# Redesigning an antibody Fv against a bacterial cupin

The target, a bacterial cupin type-2 domain-containing protein: MKVVSARDAKTRRGPEEWFTGAVWMEATPAGTPPDAGIFRVLFEPGARTNWHIHPEGQILYVVTGEGRAQKEGEPAVEIHTGDTVYFAPGEKHWHGAAPDTFMVHVAINPAANSDGGTDWLEQVTDEEYSGEVR

The starting Fv: VH: EVQLVQSGAEVKKPGSSVKVSCKASGGNFLSYSISWVRQAPGQGLEWMGGIKLFFGTTNYAQKFQGRVTITADESTSTAYMELSSLRSEDTAVYYCARYSNLIRAASDTIFSWGQGTLVTVSS VL: NFMLTQPHSVSESPGKTVTISCTRSSGVSFYKVVYWYQQRPGSAPTTVIYRENIQPSGVPDRFSGSIDSSSNSASLTISGLKTEDEADYYCQSYDSSYLSWVFGGGTKLTVL

Co-folded model of the target and the binder:
């Protein structure tokens, strides 16, 4: 059993290569099995990931706030506090905060200690972000 | 394109330590991972360990656990590999290599290798 | 860690096609993470395939990769073989049980 204290966690602003807008990431130190990355991520209003793929999938749990998520080829969906989101392996997607409120989610990325665990693709345009939401 | 330039060759005595540097230029340093790979004379490639630069997360091959330390300095865009308690079988060329999954720039090199650093361990 | 087994050497004539295999130990499946490196004598390695079948910028289209999950193997295929392709070739994959990377033993390609 290993406990990683929140007092030892560092928060860093996500790079523009991965995100649009202000995004703040906090990670559990990796380097111990099971091979999963666990990240607490704050998205300021309107901020979002690029389109991306997790080779082994991704799980989000929305801790607080309001957000959006979209799978390629489908309309974006609203996500709310307490929601769990499942992205399948190889599924191109993005997620982020709603336009007028922040969002905090936990992300769980299986096999995150492989070669980065994420294929970061193109930015989500303002047009895509503001498109149809269900 | 990201370029990786390593420190020069070193001659070391058994029992000492060596610290090899790997300076990255181009791209955003923190968005990449750096691996250290060595090759003994006439032998194949051997992964030693790596660092995910964004949070400084390190992983080491079991063979080198306890002898290898990988660090990075964001302000100089430089990664380091230190190997302690050197033995003659540690004589090798040591490479750094950059892993990147950024696909949004068609001209970006997904993988880059440093030129190698020869470390010779002899009495 | 699992092992990656490559043939020690392969040879083929210019203009022909060669396939270099990389077989992972039984009982463990590949992730979709297999890399291939080319190393010419006296030089640093270069990456010719990342992941299953993606070529970095500047790598000729005649280099291709594949993964066969049912046989737990990966392959590097070089078509239109040229004398400049004579080199050592290494596969690499990831071991999630040890959070570590594993290289194959290497394959010397001779172009006759």
């Amino acid at each position: 059993m290993k406990v990683v204290s929140a007092r030892d966690a560092k928060t860093r602003r996500g790079p523009e290569e991965w995100f649009t807008g202000a995004v703040w990431m906090e990670a559990t130190p990796a380097g111990t099995p099971p091979d999963a990355g666990i990240f607490r991520v704050l998205f300021e209003p309107g901020a979002r990931t690029n389109w991306h793929i997790h080779p082994e999938g991704q799980i989000l749990y929305v801790v607080t706030g309001e957000g959006r998520a979209q799978k390629e080829g489908e309309p974006a969906v609203e996500i709310h506090t307490g929601d769990t989101v499942y992205f399948a392996p190889g599924e191109k997607h993005w997620h982020g905060a709603a336009p007028d409120t922040f969002m905090v989610h936990v992300a769980i990325n299986p096999a995150a200690n492989s070669d980065g665990g994420t294929d970061w693709l193109e930015q989500v345009t303002d047009e895509e972000y503001s498109g149809e939401v269900r | 394109e990201v370029q990786l330039v390593q420190s020069g060759a070193e001659v070391k005595k058994p029992g000492s330590s060596v610290k090899v540097s790997c300076k990255a230029s181009g791209g955003n340093f923190l968005s990449y991972s750096i691996s250290w790979v060595r090759q003994a004379p006439g032998q194949g490639l051997e992964w030693m360990g790596g660092i995910k630069l964004f949070f400084g997360t390190t992983n080491y091959a079991q063979k080198f656990q306890g002898r290898v330390t990988i660090t990075a300095d964001e302000s100089t865009s430089t990664a380091y590999m230190e190997l302690s308690s050197l033995r003659s079988e540690d004589t090798a060329v040591y490479y750094c290599a950059r892993y990147s999954n950024l696909i949004r720039a068609a001209s970006d090199t997904i993988f880059s290798w440093g030129q190698g650093t020869l470390v010779t361990v002899s009495s | 860690n699992f092992m990656l087994t490559q043939p020690h050497s392969v040879s083929e004539s210019p203009g022909k096609t060669v396939t270099i295999s990389c077989t992972r130990s039984s009982g463990v499946s590949f992730y979709k993470v297999v890399y291939w490196y080319q190393q010419r004598p006296g030089s640093a390695p270069t990456t010719v395939i990342y992941r299953e079948n993606i070529q970095p910028s500047g790598v000729p289209d005649r280099f291709s990769g594949s993964i066969d999950s049912s046989s737990n193997s990966a392959s590097l295929t070089i078509s239109g073989l040229k004398t400049e392709d004579e080199a050592d070739y290494y596969c690499q994959s990831y071991d999630s049980s040890y959070l570590s990377w594993v290289f194959g033993g290497g394959t010397k390609l001779t172009v006759l």

Binder residues are marked VH or VL, and unmarked residues belong to the target. Numbering runs sequentially along each chain. All structures and outcomes were computed rather than measured, with each gain or loss in binding reflecting how a structure prediction rated that variant's interface.

In the starting complex, CDR-H2 laid VH Phe54 and VH Phe55 across a largely nonpolar patch formed by Pro15, Trp18, Met25, Ala27 and Phe39, with Arg12 alongside. CDR-H1 met Glu17 and Trp18, while CDR-H3 paired its backbone with that of Trp120. The VL loops reached the segment from Gly31 to Asp35, the Pro55–Glu56 loop and the polar stretch from Asn113 to Asp119.

Each step was made from, and compared with, the best design so far, called the reference.

## The heavy-chain loops

Step 1 combined VH Phe55Leu/VH Asn59Asp/VL Leu99Asp. VH Phe55 had covered Arg12, Met25, Glu26, Ala27 and Phe39, VH Asn59 had grazed Gly31 and Asn113, and VL Leu99 had lain along Gly31–Pro33 and Asp35. The variant ranked far worse and could not be placed reliably on the target. Losing the ring and bringing a carboxylate near Asp35 were both plausible causes, but they could not be separated.

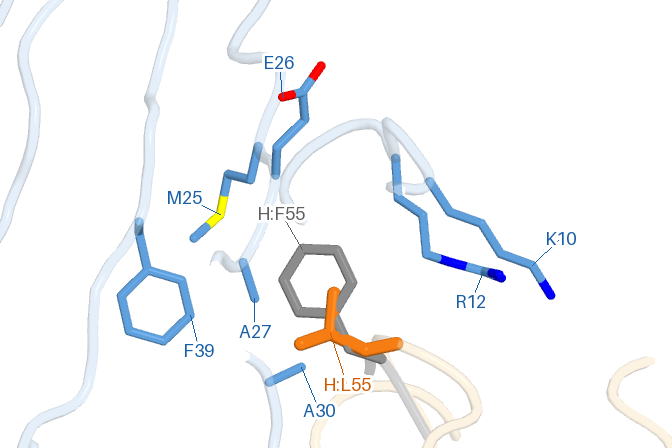
VH Phe55Leu beside Arg12, Met25 and Phe39, with the old side chain gray, the new one orange and target residues blue. Each close-up shows one of several predicted models, with close polar atoms joined by dashes; the discussion ignores those that don't recur across predictions.

Step 2 made the single change VH Arg104Tyr, where the arginine had donated a hydrogen bond to the Glu17 backbone. This was computed to be strongly unfavorable. No dependable binding geometry emerged, but a rigid, neutral ring may have been unable to replace a flexible cation near this acidic surface.

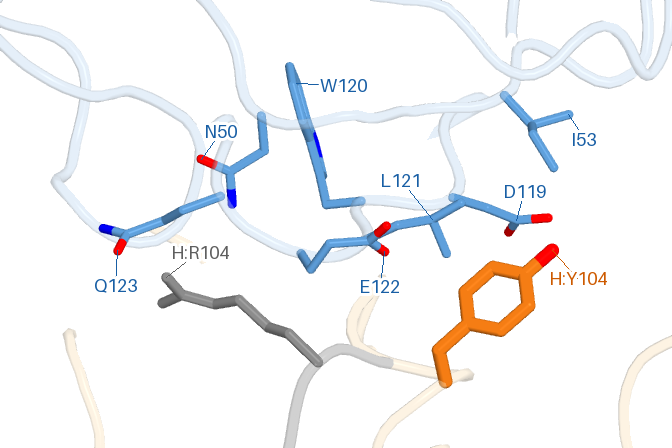
VH Arg104Tyr laid onto the earlier design's pose, near Asp119, Trp120 and Leu121.

Step 3 introduced VH Ser31Ile at a CDR-H1 position that had touched only Trp18. The variant was predicted to bind more tightly and became the reference. Isoleucine kept Trp18 and also reached Pro15 and Glu17, probably burying nonpolar surface that the small, polar serine had left uncovered.

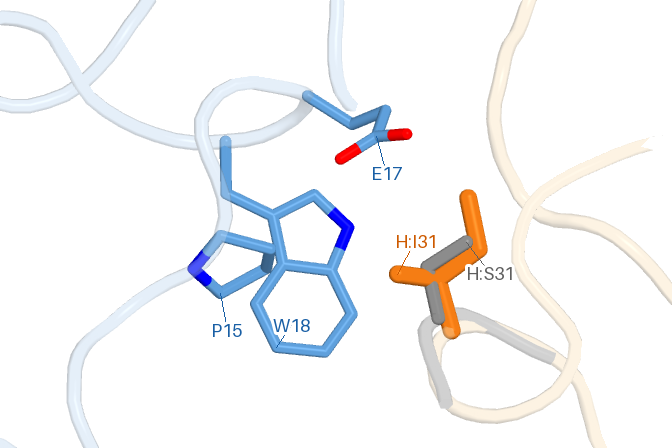
VH Ser31Ile with Pro15, Glu17 and Trp18.

Step 4 tried VH Asn28Tyr/VH Tyr99Thr/VH Arg104Tyr. In the new reference, the asparagine hydrogen-bonded to Glu17, the tyrosine rested on Asp115, and the arginine only brushed Leu121. The design came out far behind in the prediction, with its placement uncertain. VH Arg104Tyr had been damaging alone and may have sufficed here, so little could be inferred about the other changes.

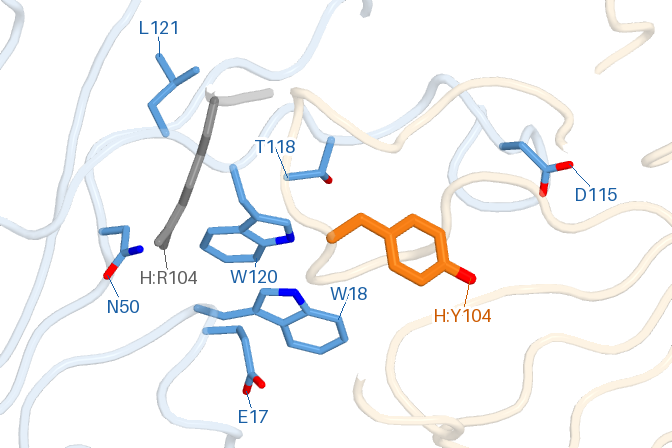
VH Arg104Tyr overlaid on the earlier design's pose, with Glu17, Trp120 and Leu121.

## The light-chain loops and neighboring VH positions

Step 5 placed VL Lys32Tyr in CDR-L1, where the lysine had no persistent target contact. It ranked about the same and was not kept. The ring met Pro55, while Asp115 gained a hydrogen bond from VL Tyr35 and a salt bridge from VL Arg51. Additional contacts did not by themselves ensure tighter predicted binding.

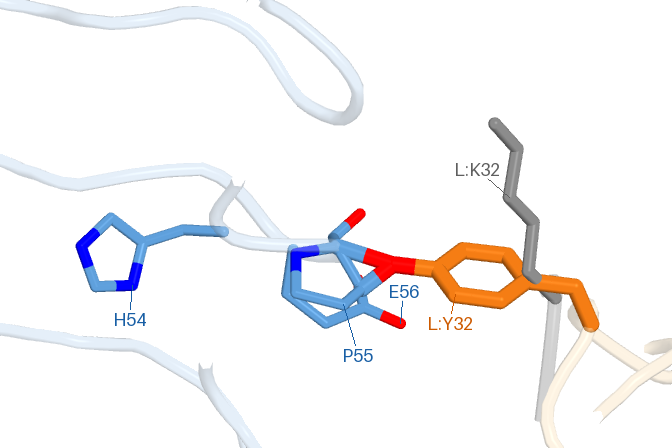
VL Lys32Tyr beside His54, Pro55 and Glu56.

In step 6, VL Leu99Lys replaced the CDR-L3 leucine lying against Gly31–Pro33 and Asp35. Predicted binding was essentially unchanged, and the reference stood. Lysine formed a salt bridge with Asp35 but left the rest of that loop, and VL Tyr94 lost its hydrogen bond to Asp35. The ion pair, with new contacts elsewhere to Arg12 and Asp115, apparently just offset these losses.

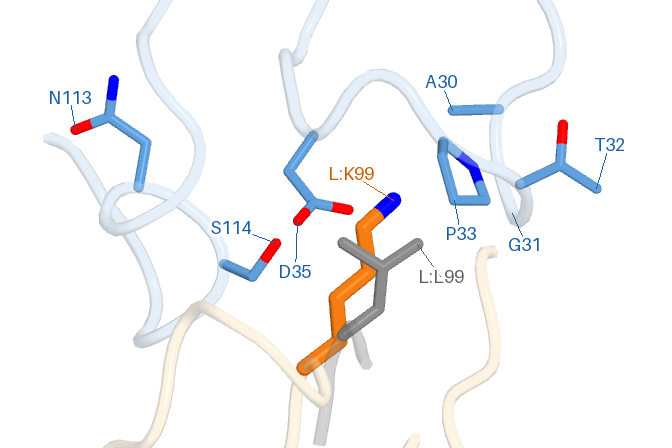
VL Leu99Lys with Gly31, Thr32, Pro33 and Asp35.

Step 7 joined VH Leu30Phe/VH Leu102Lys/VL Tyr50Phe. VH Leu102 had sat against Glu17 and Trp120, whereas VH Leu30 and the framework residue VL Tyr50 had only skimmed Arg12 and Asp119, respectively. The result was a far poorer predicted binder. The lysine kept just a faint contact with Trp120. VH Phe30 settled on Arg12, while VH Phe55 lost Arg12 and Met25, and VH Glu74 lost its salt bridge to Arg12. The new ring may have disturbed that arginine's other partners, although the lysine could also have been responsible.

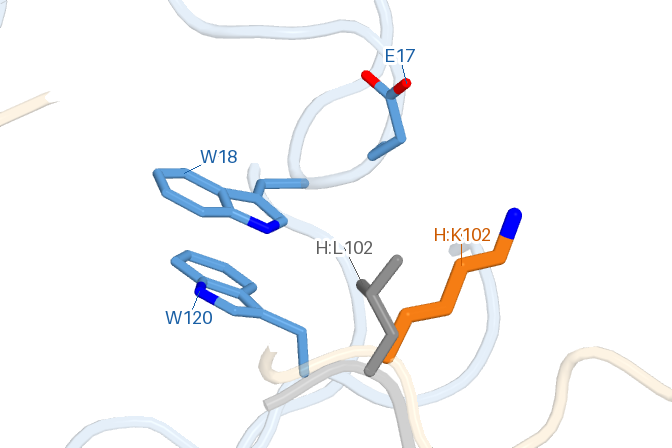
VH Leu102Lys near Glu17, Trp18 and Trp120.

Step 8 comprised VH Asn59Pro/VL Tyr31Ile/VL Tyr94Leu. VH Asn59 had been marginal, VL Tyr31 had touched Glu56, and VL Tyr94 had hydrogen-bonded to Asp35 while contacting Asn113 and Ser114. The combination was computed to be unfavorable. Neither the proline nor the isoleucine held a contact, and the leucine lost Asp35. Shortening the tyrosines or constraining the backbone with proline could have explained the decline.

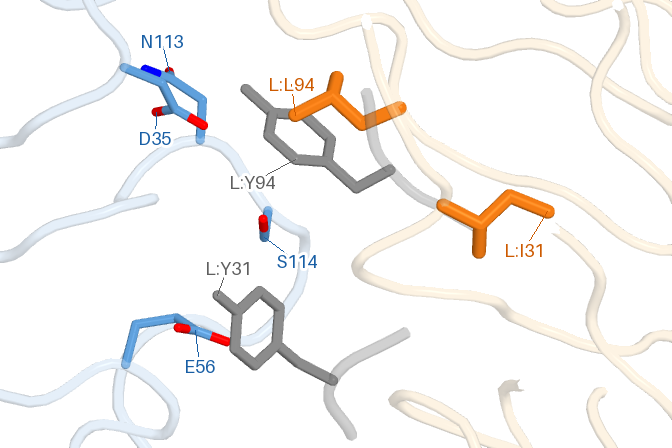
VL Tyr94Leu/VL Tyr31Ile with Asp35, Glu56, Asn113 and Ser114.

## The Trp18 patch and the Ala112–Trp120 stretch

Step 9 applied VH Ile31Ser/VH Phe54Leu/VH Ile103Leu. VH Ile31 had spanned Pro15, Glu17 and Trp18, VH Phe54 had nestled among Arg12, Pro15, Trp18 and Met25, and VH Ile103 had touched Asp119. The variant ranked worse. Both leucines preserved the earlier contacts, with VH Leu103 adding Leu121, but the serine lost Glu17. Reversing step 3 probably contributed, leaving the cost of removing the ring unclear.

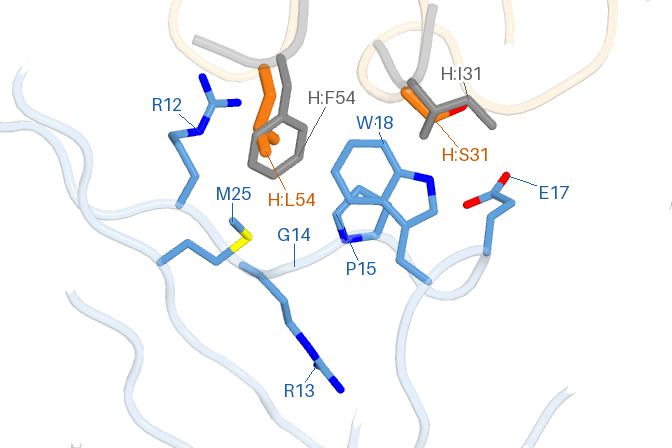
VH Phe54Leu/VH Ile31Ser against Arg12, Pro15, Glu17, Trp18 and Met25.

Step 10 reversed a charge in CDR-H2 with VH Lys52Glu. The lysine had hydrogen-bonded to the Ala112 backbone and lain against Asn113 and Ser114. The variant was predicted to bind more weakly. Glutamate made no lasting contact, and both the VH Phe55 contact with Arg12 and the VL Tyr94 bond to Asp35 disappeared. A carboxylate cannot donate a hydrogen bond to a backbone carbonyl, and nearby acidic residues may also have repelled it.

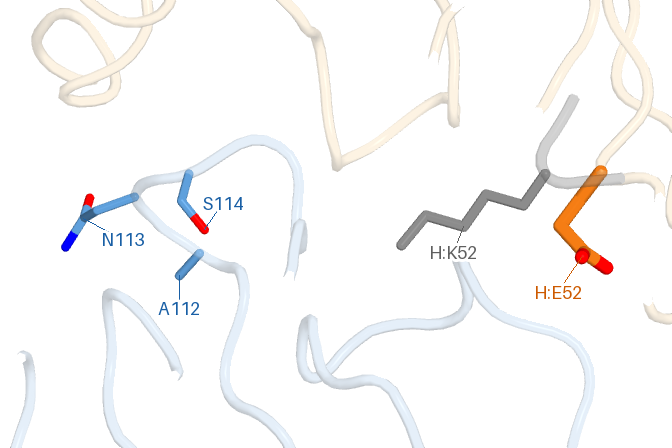
VH Lys52Glu beside Ala112, Asn113 and Ser114.

Step 11 brought together VH Asn59Gln/VH Ile103Thr/VL Ser96Gly. The asparagine had grazed Gly31 and Asn113, the isoleucine had met Asp119, and the serine had met Asp35. The design came out level in the prediction and was set aside. Glutamine reached Asn113, while the other positions lost their aspartate contacts. VH Thr103 retained the backbone hydrogen bond to Trp120, which perhaps mattered more than its side chain.

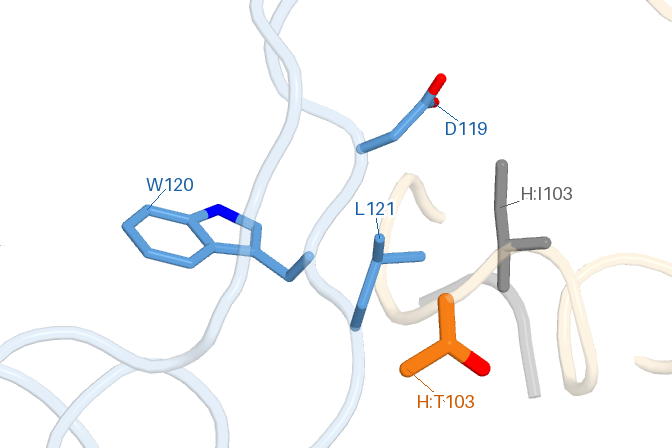
VH Ile103Thr with Asp119, Trp120 and Leu121.

Step 12, VL Arg51Thr, replaced a CDR-L2 arginine that formed a salt bridge with Asp119. The change was computed to be roughly neutral and was not adopted. Threonine did not engage the target, suggesting that the bridge contributed little, as often happens when pairing charges barely repays the cost of removing their water.

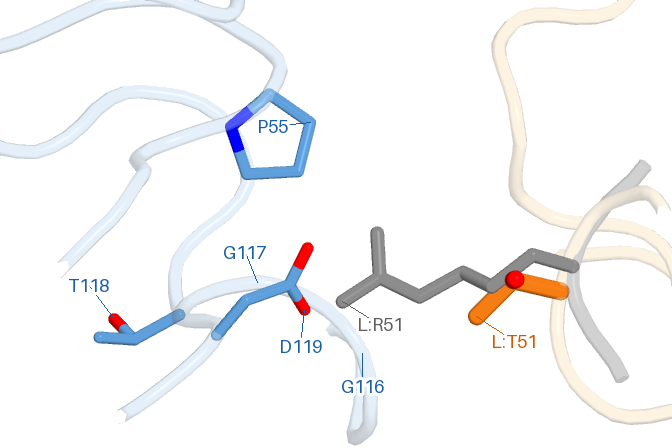
VL Arg51Thr near Pro55 and Asp119.

Step 13 made VH Phe54Ile/VH Thr57Leu/VH Tyr99Phe. The phenylalanine had occupied the Trp18 patch, the threonine had brushed Ala30 and Asn113, and the tyrosine had rested on Asp115. This was a poorer predicted binder. VH Ile54 kept the same partners, VH Leu57 skimmed Pro29 and Ala30, and VH Phe99 added Gly116. Elsewhere, VH Leu30 gained Arg12 and VL Tyr94 lost its bond to Asp35. The contacts offered no clear explanation, although an aliphatic side chain may have filled the patch less well than a ring.

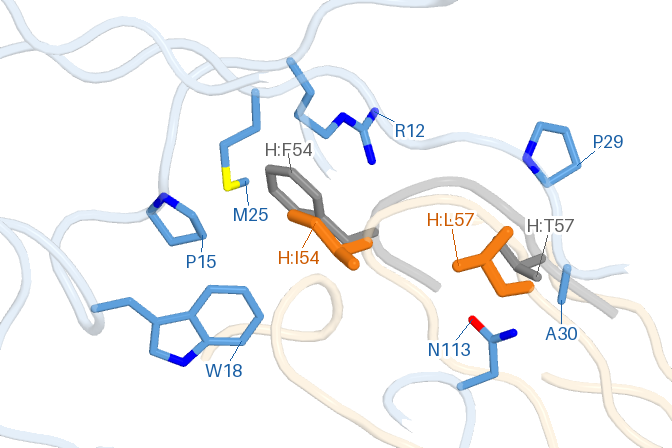
VH Phe54Ile/VH Thr57Leu with Arg12, Trp18, Met25, Pro29 and Ala30.

## CDR-L1, CDR-L3 and CDR-H3

Step 14 combined VL Tyr31Met/VL Ser97Ala/VL Leu99Phe. The tyrosine had contacted Glu56, the serine had grazed Pro33, and the leucine had lined Gly31–Pro33 and Asp35. The ranking hardly moved, so the reference remained. Phenylalanine kept the leucine's partners and added Asn113. Methionine and alanine made no regular contact, but VL Lys32 formed a salt bridge with Glu56, possibly compensating.

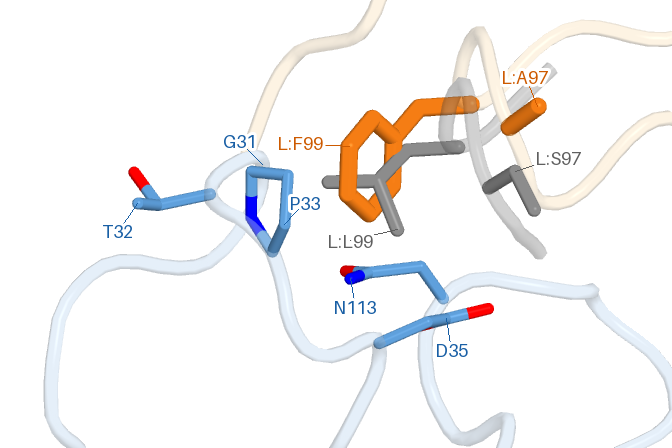
VL Leu99Phe/VL Ser97Ala beside Gly31, Pro33, Asp35 and Asn113.

In step 15, VH Asn101Val replaced a side chain that hydrogen-bonded to the backbone of Asp115 and Thr118. The variant was predicted to bind about as tightly and was not retained. Those bonds vanished, as did the VH Tyr99 contact with Asp115, yet the backbone pairing with Trp120 survived. Here too, the main chain appeared to matter more.

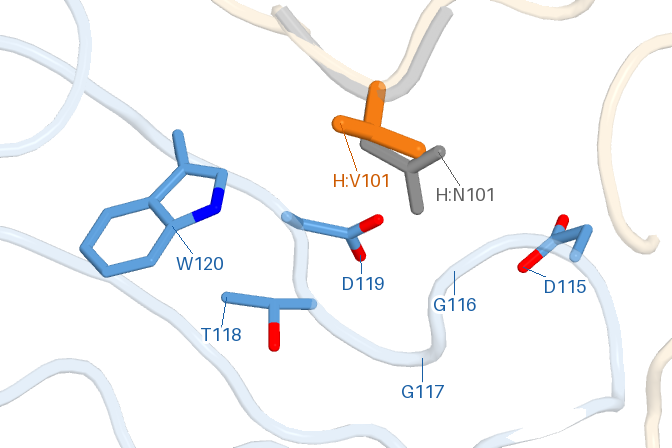
VH Asn101Val with Asp115, Thr118 and Trp120.

Step 16 introduced VH Leu102Thr/VL Lys32Tyr/VL Val33Tyr. The leucine had touched Glu17 and Trp120, while neither VL residue had a stable target contact. The variant came out ahead in the prediction and became the reference. Both tyrosines lay against Pro55, VL Leu99 gained Asn113, and the threonine only brushed Trp120. Aromatic rings pack well against proline, offering a likely explanation. Because VL Lys32Tyr alone had been neutral, the gain presumably required at least one of the other changes.

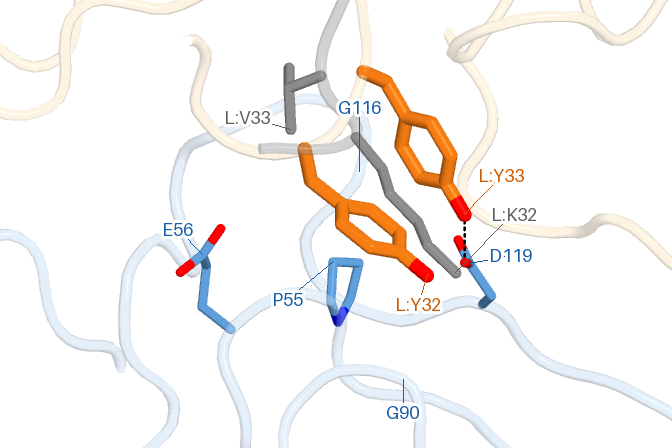
VL Val33Tyr/VL Lys32Tyr around Pro55 and Glu56.

Step 17 made VL Tyr98His at a CDR-L3 position with no consistent target partner. It ranked about the same, leaving the reference in place. Although VH Asn59 gained a contact with Asn113, the histidine stayed clear of the target, which probably explained the indifference.

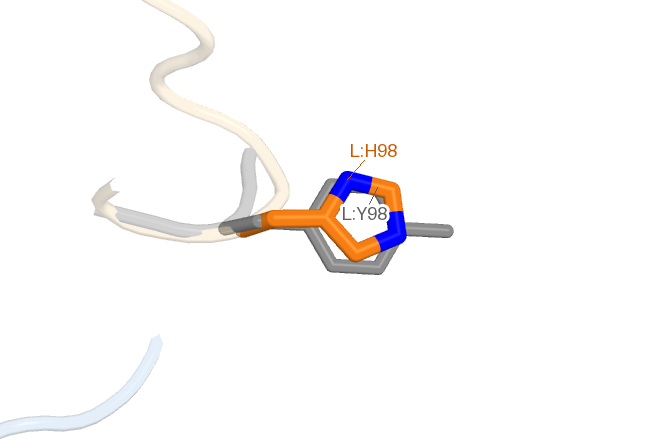
VL Tyr98His, with no target residue close enough to be drawn.

## The interface as a whole

The best design was that of step 16, carrying VH Ser31Ile/VH Leu102Thr/VL Lys32Tyr/VL Val33Tyr. It ranked far better than the start, and its interface was predicted with confidence.

Its sequence: VH: EVQLVQSGAEVKKPGSSVKVSCKASGGNFLIYSISWVRQAPGQGLEWMGGIKLFFGTTNYAQKFQGRVTITADESTSTAYMELSSLRSEDTAVYYCARYSNTIRAASDTIFSWGQGTLVTVSS VL: NFMLTQPHSVSESPGKTVTISCTRSSGVSFYYYVYWYQQRPGSAPTTVIYRENIQPSGVPDRFSGSIDSSSNSASLTISGLKTEDEADYYCQSYDSSYLSWVFGGGTKLTVL

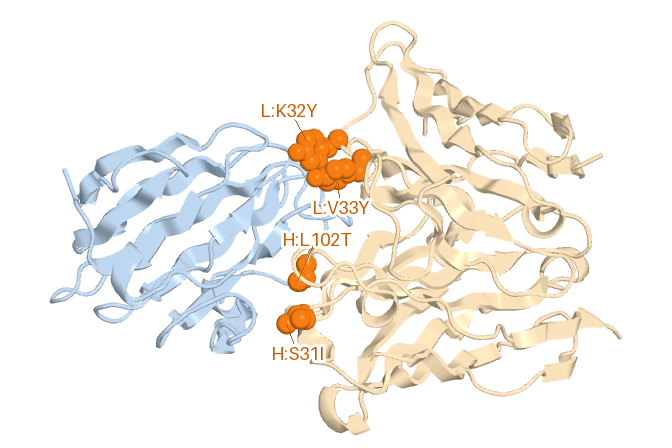
The whole final complex, with the target pale blue, the binder pale orange and side chains that differ from the start as orange spheres.

The predictions favored nonpolar coverage of two target regions. Around Pro15, Trp18 and Met25, this meant isoleucine at VH 31 and probably aromatic rings at VH 54 and VH 55, though those rings were never changed alone. At Pro55, it meant tyrosines at VL 32 and VL 33, in a design that also carried VH Thr102. Among polar positions, the predictions favored keeping the positively charged hydrogen-bond donors VH Lys52 and VH Arg104. The best design also preserved backbone pairing between CDR-H3 and Trp120, the VL Tyr94 bond to Asp35, and the VH Glu74 salt bridge with Arg12.

There was room for variation at VH 101, VH 103, VL 51 and VL 98, and VL 99 accepted lysine or phenylalanine. The clearest changes to avoid were glutamate at VH 52 and tyrosine at VH 104. With less certainty, because they came in combinations, the predictions also argued against aspartate at VL 99, lysine at VH 102 and a bulky ring at VH 30 beside Arg12.